# A nanobody against a putative pre-16S rRNA nuclease

Our starting design was a nanobody that sat with its CDR2 against the strands of a putative pre-16S rRNA nuclease from Gammaproteobacteria, while also reaching a neighboring helix. Nothing was measured in a lab: all structures and outcomes were computed.

The target: MNNYFLLGIDYGQKKSGLAIGQSITKSCRPLKIIYNNLLDEIEATVLEWDIKIIIIGYPEYKKEGKIQKKIKLLSEEIKTRINNQIKIILHNEALTSEMAKSKFKEMRNKGLTKKKLSDYDDISASIILQSWVNENIID

The starting nanobody: DVQLQASGGGSVQAGGSLRLSCVASQNLPSDFVLGWYRQVPGSQRERVALILEDIIAYAGSVEGRFTISRDNAKNSIYLQMNNLKPEDSAVYYCRAHDGFTYWGQGTQVTVSS

The two are predicted to dock like this:
Amino acid sequence: MNNYFLLGIDYGQKKSGLAIGQSITKSCRPLKIIYNNLLDEIEATVLEWDIKIIIIGYPEYKKEGKIQKKIKLLSEEIKTRINNQIKIILHNEALTSEMAKSKFKEMRNKGLTKKKLSDYDDISASIILQSWVNENIID
Amino acid sequence: DVQLQASGGGSVQAGGSLRLSCVASQNLPSDFVLGWYRQVPGSQRERVALILEDIIAYAGSVEGRFTISRDNAKNSIYLQMNNLKPEDSAVYYCRAHDGFTYWGQGTQVTVSS
Repeated sequence: MNNYFLLGIDYGQKKSGLAIGQSITKSCRPLKIIYNNLLDEIEATVLEWDIKIIIIGYPEYKKEGKIQKKIKLLSEEIKTRINNQIKIILHNEALTSEMAKSKFKEMRNKGLTKKKLSDYDDISASIILQSWVNENIID
Repeated sequence: DVQLQASGGGSVQAGGSLRLSCVASQNLPSDFVLGWYRQVPGSQRERVALILEDIIAYAGSVEGRFTISRDNAKNSIYLQMNNLKPEDSAVYYCRAHDGFTYWGQGTQVTVSS
């Protein structure tokens, strides 16, 4: 039985969401939204939480675009600068992030959540991370 | 503006126990990252324990011996420290984080061999 921590990332050009997960409980929680210095913030989080696995949402399109290339570059930078032992997994999230945004906006419009208007990127990261954890971490 | 007040430090023999408390000036929502850090003179503060909702992480050197908990009714965070060792001697600080970082004042823990 191995207890370790995972980092979920919903990458965006203007802002990115981070989430934290725990293998033994399979719990995933939104952590924070990053507007600047993403690699530095990832490094700080990896060190603070002793992250062993990073799951980065990866939109799957027929043709690789600019955002997919930036996600692959981020993955390389994490391995090179932060920790080459860390496992980095690109997880298909094409509909998960849009569904999370729509769900959050609907909940806000109906008065069902008190979260700030700009706080759903880390929720999206937690949904991405939870999807991977549910599919891949076996009790 | 959150203010944190830590207490419960003291002197104890190796193998003993202490319980640190940290009281916040206001209710801390569940999405705050709460924790305990420690520092010896001349070194950086090091993470001892973190809690975010049901997710709890410990430094490897204290896992199995220390327990972090929170009591929302009392706006309090605790660190139960068992089987204390001389290397646990440090000033302990509580921290709350919601995008801004709030530190408590330190409380000294001294463990004699």

Numbering ran sequentially along each chain, with no antibody scheme. The binder's Ile55 nestled among the strands, its Glu53 and Asp54 paired with target Arg29, and its Tyr37, Arg47 and Arg95 converged on target Glu48 in the helix. This was our first reference, meaning the best design so far, on which each trial was built.

## Trial 1

We began in CDR2 with Asp54Gly+Ile56Thr. Asp54 had hydrogen-bonded to target Ser27 and formed a salt bridge with Arg29, while Ile56 grazed target Phe5 and Gln22. The thing to know about this pair is that it greatly weakened the predicted interaction, and it was dropped. No reliable pose emerged, plausibly because glycine offered neither of aspartate's side-chain bonds.

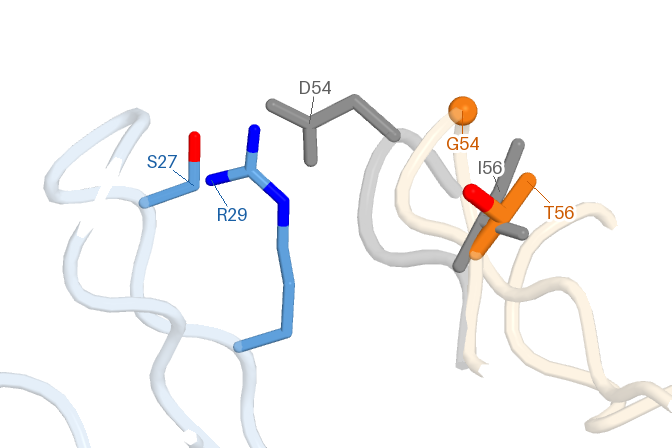
Asp54Gly+Ile56Thr laid onto the reference pose, with old side chains gray, new ones orange, and target Ser27 and Arg29 blue. Only one of the repeated predictions is pictured each time, with dashes for its possible hydrogen bonds; the text follows the consensus of the predictions, so the two can differ.

## Trial 2

Next came Leu50Glu+Asp54Ser+Ile55Leu. Besides Asp54, this replaced Leu50, which rested against target Glu48 and Trp49, and Ile55, whose target neighbors included Phe5, Ile20 and Gly21. The model expected binding to fall sharply, so the reference stayed. The placement was uncertain; an acid beside Glu48 may have contributed.

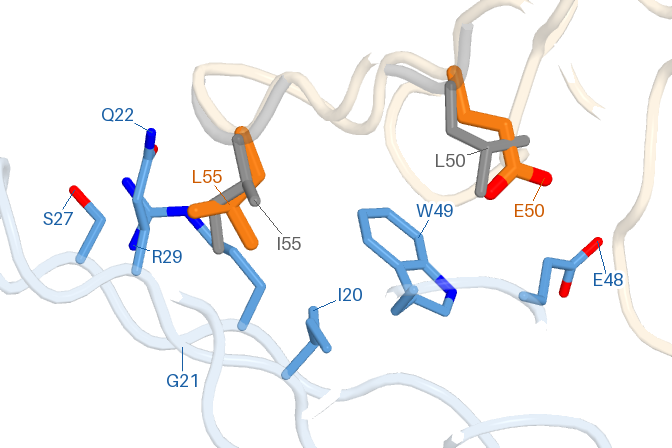
Ile55Leu and Leu50Glu laid onto the reference pose, near target Ile20, Arg29, Glu48 and Trp49.

## Trial 3

Asp54Arg alone reversed the charge facing target Ser27 and Arg29. Its computed effect was strongly unfavorable for binding, and it was discarded. The model found no dependable pose, probably because attraction to Arg29 had become repulsion.

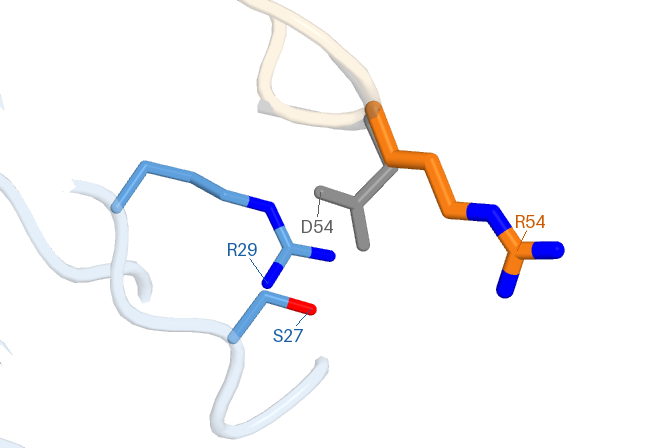
Asp54Arg laid onto the reference pose, beside target Ser27 and Arg29.

## Trial 4

Asp54Arg+Ala57Pro+Arg95Gly added two changes to that reversal. Ala57 had lain against target Phe5 and Trp49, and Arg95, in CDR3, had paired with target Glu48. Our model estimated that the combination greatly diminished binding, and it was set aside. With no trustworthy pose, and Asp54Arg damaging by itself, we learned little about the other two.

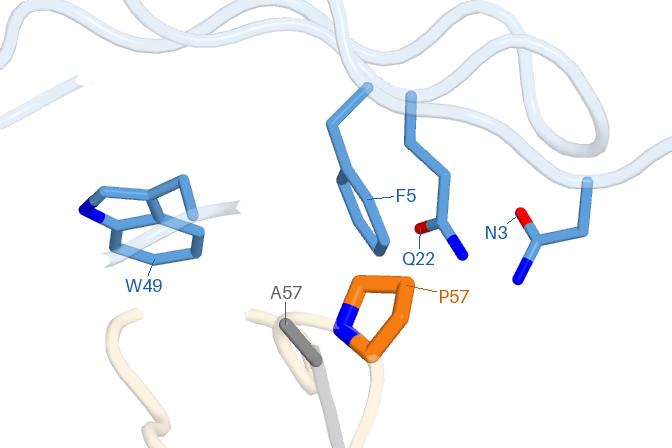
Ala57Pro laid onto the reference pose, near target Asn3, Phe5, Gln22 and Trp49.

## Trial 5

Val33Thr+Leu52Phe+Asp54Glu changed a CDR1 valine that brushed target Leu31 and Trp49, plus two CDR2 residues touching target Arg29. It yielded a binder predicted to grip far less firmly than the reference, which stayed. The pose was unresolved. Glutamate preserved the charge, so its extra length or phenylalanine's bulk may have mattered.

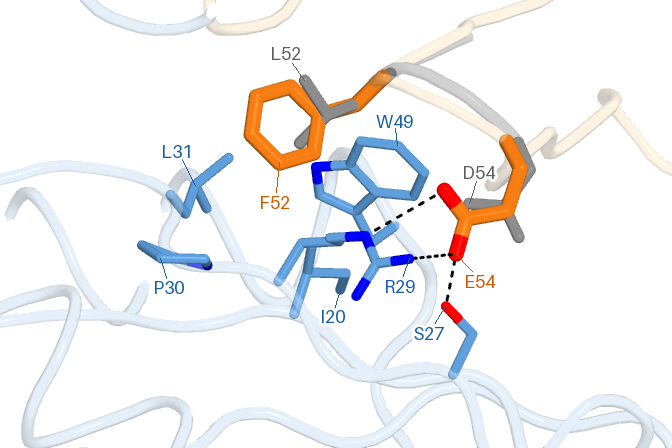
Leu52Phe and Asp54Glu, with target Ser27, Arg29, Leu31 and Trp49.

## Trial 6

Leu52His replaced the leucine that leaned on target Arg29. The thing to know here is that it strengthened the predicted interaction, giving us a new reference. Histidine hydrogen-bonded to the backbone of target Pro30 and settled against Leu31 and Trp49. Its compact polar ring apparently suited a spot offering both a backbone partner and hydrophobic surface.

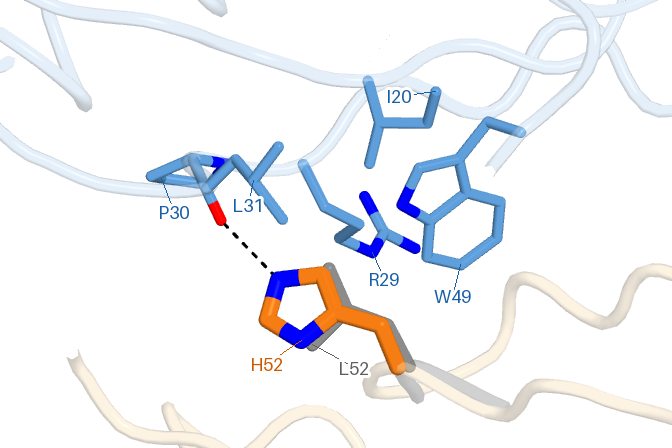
Leu52His, with target Arg29, Pro30, Leu31 and Trp49.

## Trial 7

Leu50Ala+Ile56Thr+Ala57Glu altered two CDR2 residues resting on target Trp49, along with Ile56, which skimmed target Phe5 and Gln22. For this set, the model expected binding to fall steeply, and nothing was kept. No convincing pose remained. Shrinking Leu50 may have removed packing, while glutamate may have forced a charge against aromatic rings.

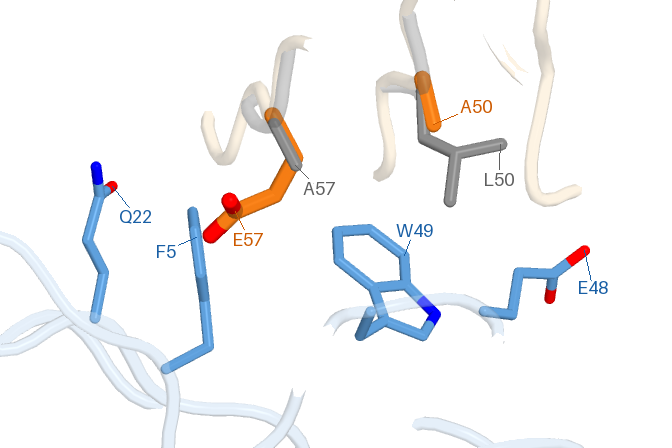
Ala57Glu and Leu50Ala laid onto the reference pose, near target Phe5, Gln22, Glu48 and Trp49.

## Trial 8

Leu50Arg+His97Arg replaced the leucine against target Glu48 and Trp49 and a CDR3 histidine that just reached target Lys32. The predicted effect was strongly unfavorable, so the reference stood.

Yet Arg50 kept both neighbors and hydrogen-bonded to Glu48's backbone, while Arg97 grazed target Glu41 and Ala44. The binder's Arg47 even gained a hydrogen bond to target Leu47's backbone and a salt bridge with target Asp50. These contacts did not explain the loss; burying a charge at position 50 was one possible cost.

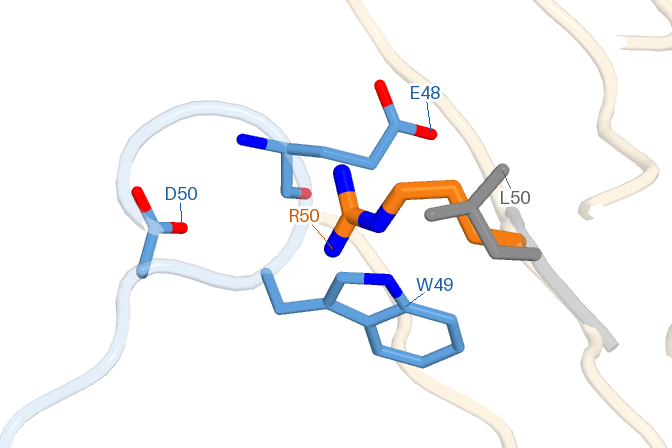
Leu50Arg, with target Glu48, Trp49 and Asp50.

## Trial 9

His97Lys+Thr101Ile lay within CDR3, where His97 lightly touched target Lys32 and Thr101 had no lasting contact. Our model estimated that the pair boosted binding, and both were carried forward. Lys97 formed a salt bridge with target Glu48, which perhaps outweighed its closeness to the positive Lys32. Ile101 stayed off the interface, though neither change was tested alone.

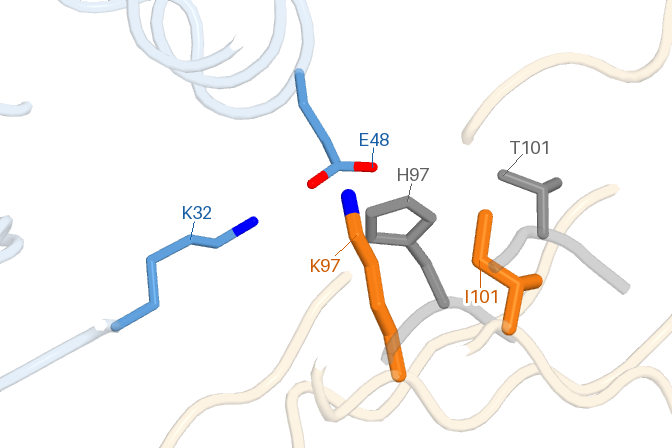
His97Lys+Thr101Ile, with target Lys32 and Glu48.

## Trial 10

Then came Val33Thr+Glu53Tyr+Gly99Asp. Val33 by now rested on target Trp49, Glu53 paired with target Arg29, and Gly99 in CDR3 had no consistent partner. This yielded a binder predicted to grip more firmly, and it became the reference.

Tyr53 lay against target Arg29 and Pro30, Thr33 only brushed target Leu31 and Trp49, and Asp99 found no partner. Ring packing may have been worth more than the lost salt bridge, but the credit belonged to the group.

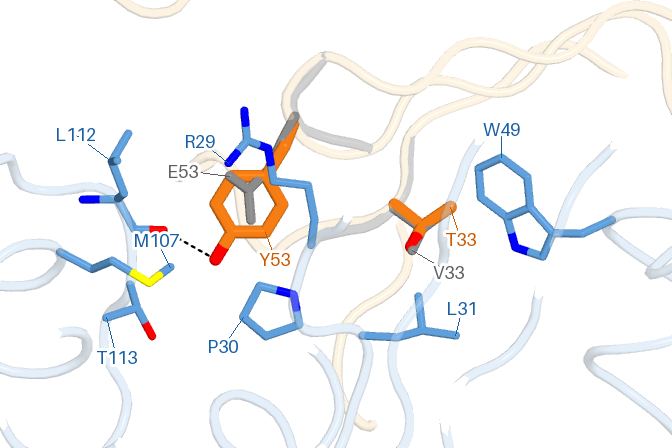
Glu53Tyr and Val33Thr, with target Arg29, Pro30, Leu31 and Trp49.

## Trial 11

Leu50Asp+Ile55Val+Lys97His changed the leucine on the target's helix, the isoleucine on its strands and the lysine paired with its Glu48. The thing to know is that the modelled interaction weakened greatly, so none was retained. The binder could not be placed reliably. Reduced packing, a lost salt bridge and repulsion from Glu48 were all plausible causes.

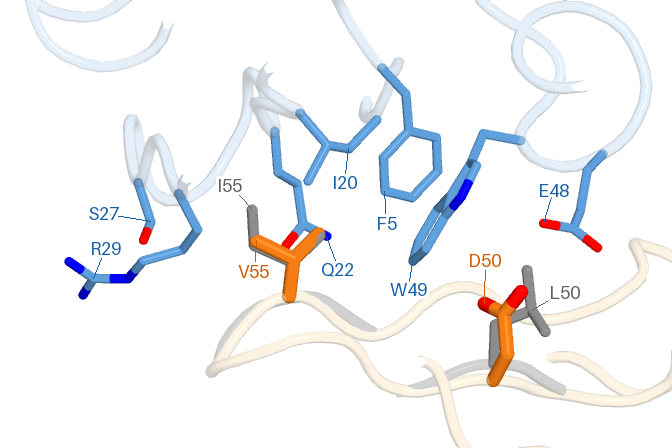
Ile55Val and Leu50Asp laid onto the reference pose, near target Phe5, Ile20, Glu48 and Trp49.

## Trial 12

In Asp54Thr+Ile56His+Asp98Glu, Asp54 had bonded to target Ser27 and Arg29, Ile56 had skimmed target Phe5 and Gln22, and Asp98 had no regular contact. The model expected binding to fall, and the reference remained.

Thr54 only grazed those two partners, and the binder's Ile55 lost its packing against target Gly21. His56 and Glu98 behaved like their predecessors, making position 54 the likeliest cause.

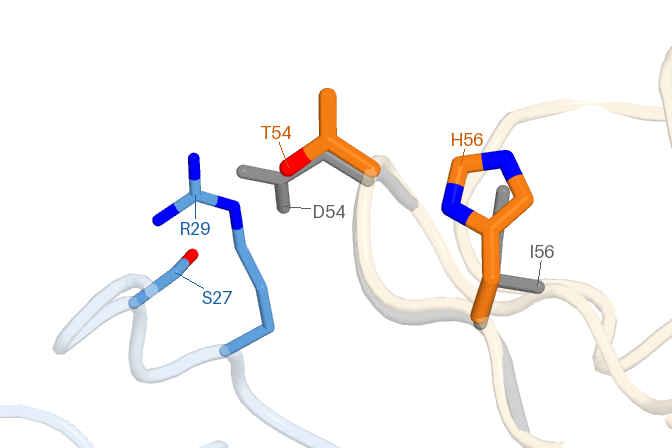
Asp54Thr and Ile56His, with target Ser27 and Arg29.

## Trial 13

Asp31Glu lengthened a CDR1 residue that had no stable hold on the target. Its computed effect was roughly neutral, and it was not adopted. Glu31 hydrogen-bonded to target Thr113, and the binder's His52 gained contact with target Ile20. A peripheral hydrogen bond may have done little more than replace one to water.

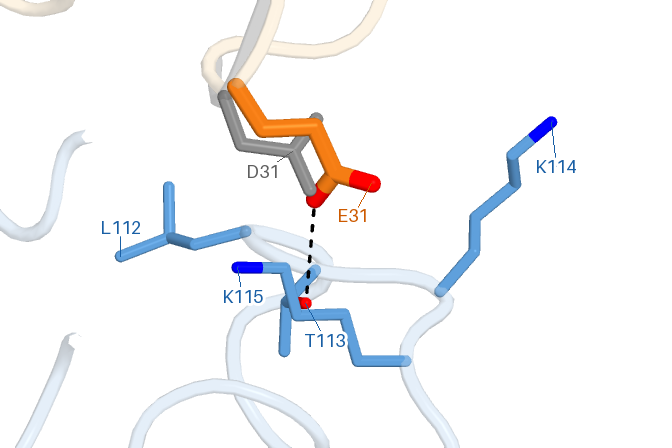
Asp31Glu, with target Leu112, Thr113, Lys114 and Lys115.

## Trial 14

Ile55Thr changed the residue surrounded by target Phe5, Ile20, Gly21, Ser27, Arg29 and Trp49. Our model estimated that it severely diminished binding, so isoleucine stayed. Threonine kept its packing only with Phe5 and Trp49, and was probably too small and polar for this pocket.

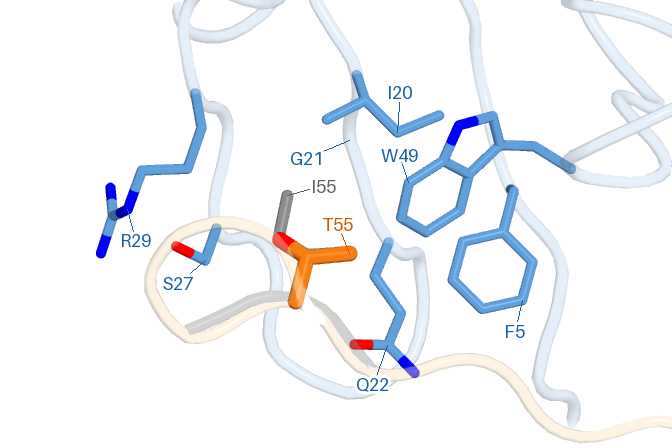
Ile55Thr, with target Phe5, Ile20, Gly21, Ser27, Arg29 and Trp49.

## Trial 15

Arg95His replaced the CDR3 arginine paired with target Glu48. It yielded a binder predicted to grip about as firmly as the reference, which was retained. His95 scarcely reached Glu48, and the binder's Lys97 no longer sat close to target Lys32. That relief, or Lys97's own salt bridge, may have compensated.

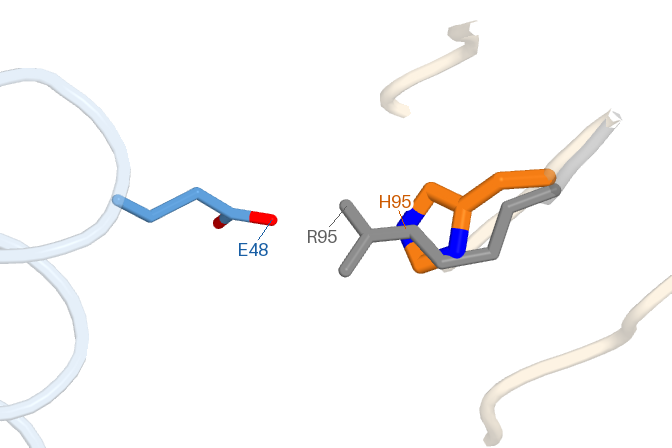
Arg95His, with target Glu48.

## What the predictions favored

The best design carried Val33Thr+Leu52His+Glu53Tyr+His97Lys+Gly99Asp+Thr101Ile. It was predicted to bind far better than the start, with a confidently modelled interface.

Its sequence: DVQLQASGGGSVQAGGSLRLSCVASQNLPSDFTLGWYRQVPGSQRERVALIHYDIIAYAGSVEGRFTISRDNAKNSIYLQMNNLKPEDSAVYYCRAKDDFIYWGQGTQVTVSS

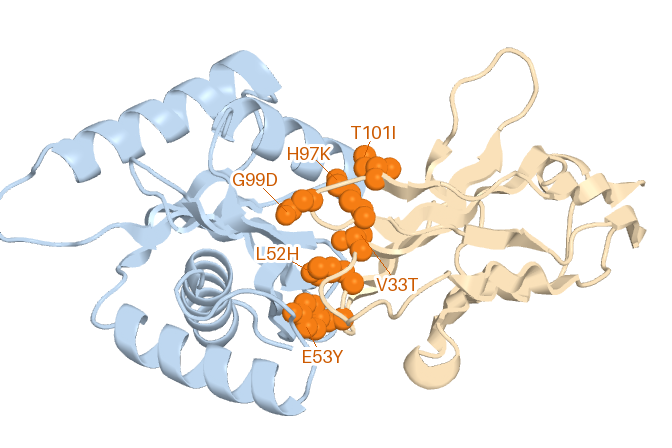
The final complex, with the target pale blue, the binder pale orange, and side chains that differ from the start as orange spheres.

The predictions favored an interface carried by CDR2. Single changes gave the clearest evidence: isoleucine at 55 to fill the pocket by target Phe5 and Ile20, aspartate at 54 for target Ser27 and Arg29, and histidine at 52 for target Pro30's backbone. Grouped changes suggested, less directly, leucine at 50 and a small alanine at 57 against target Trp49, and tyrosine at 53 over target Arg29 and Pro30.

Around target Glu48, the favored design offered hydrogen bonds from framework Tyr37 and Arg47 and positive charge from Lys97 and Arg95, though Arg95 appeared replaceable. The things to avoid, by these predictions, were giving up Asp54, putting a smaller polar residue at 55 and, more tentatively, placing an acid at 57 or either charge at 50.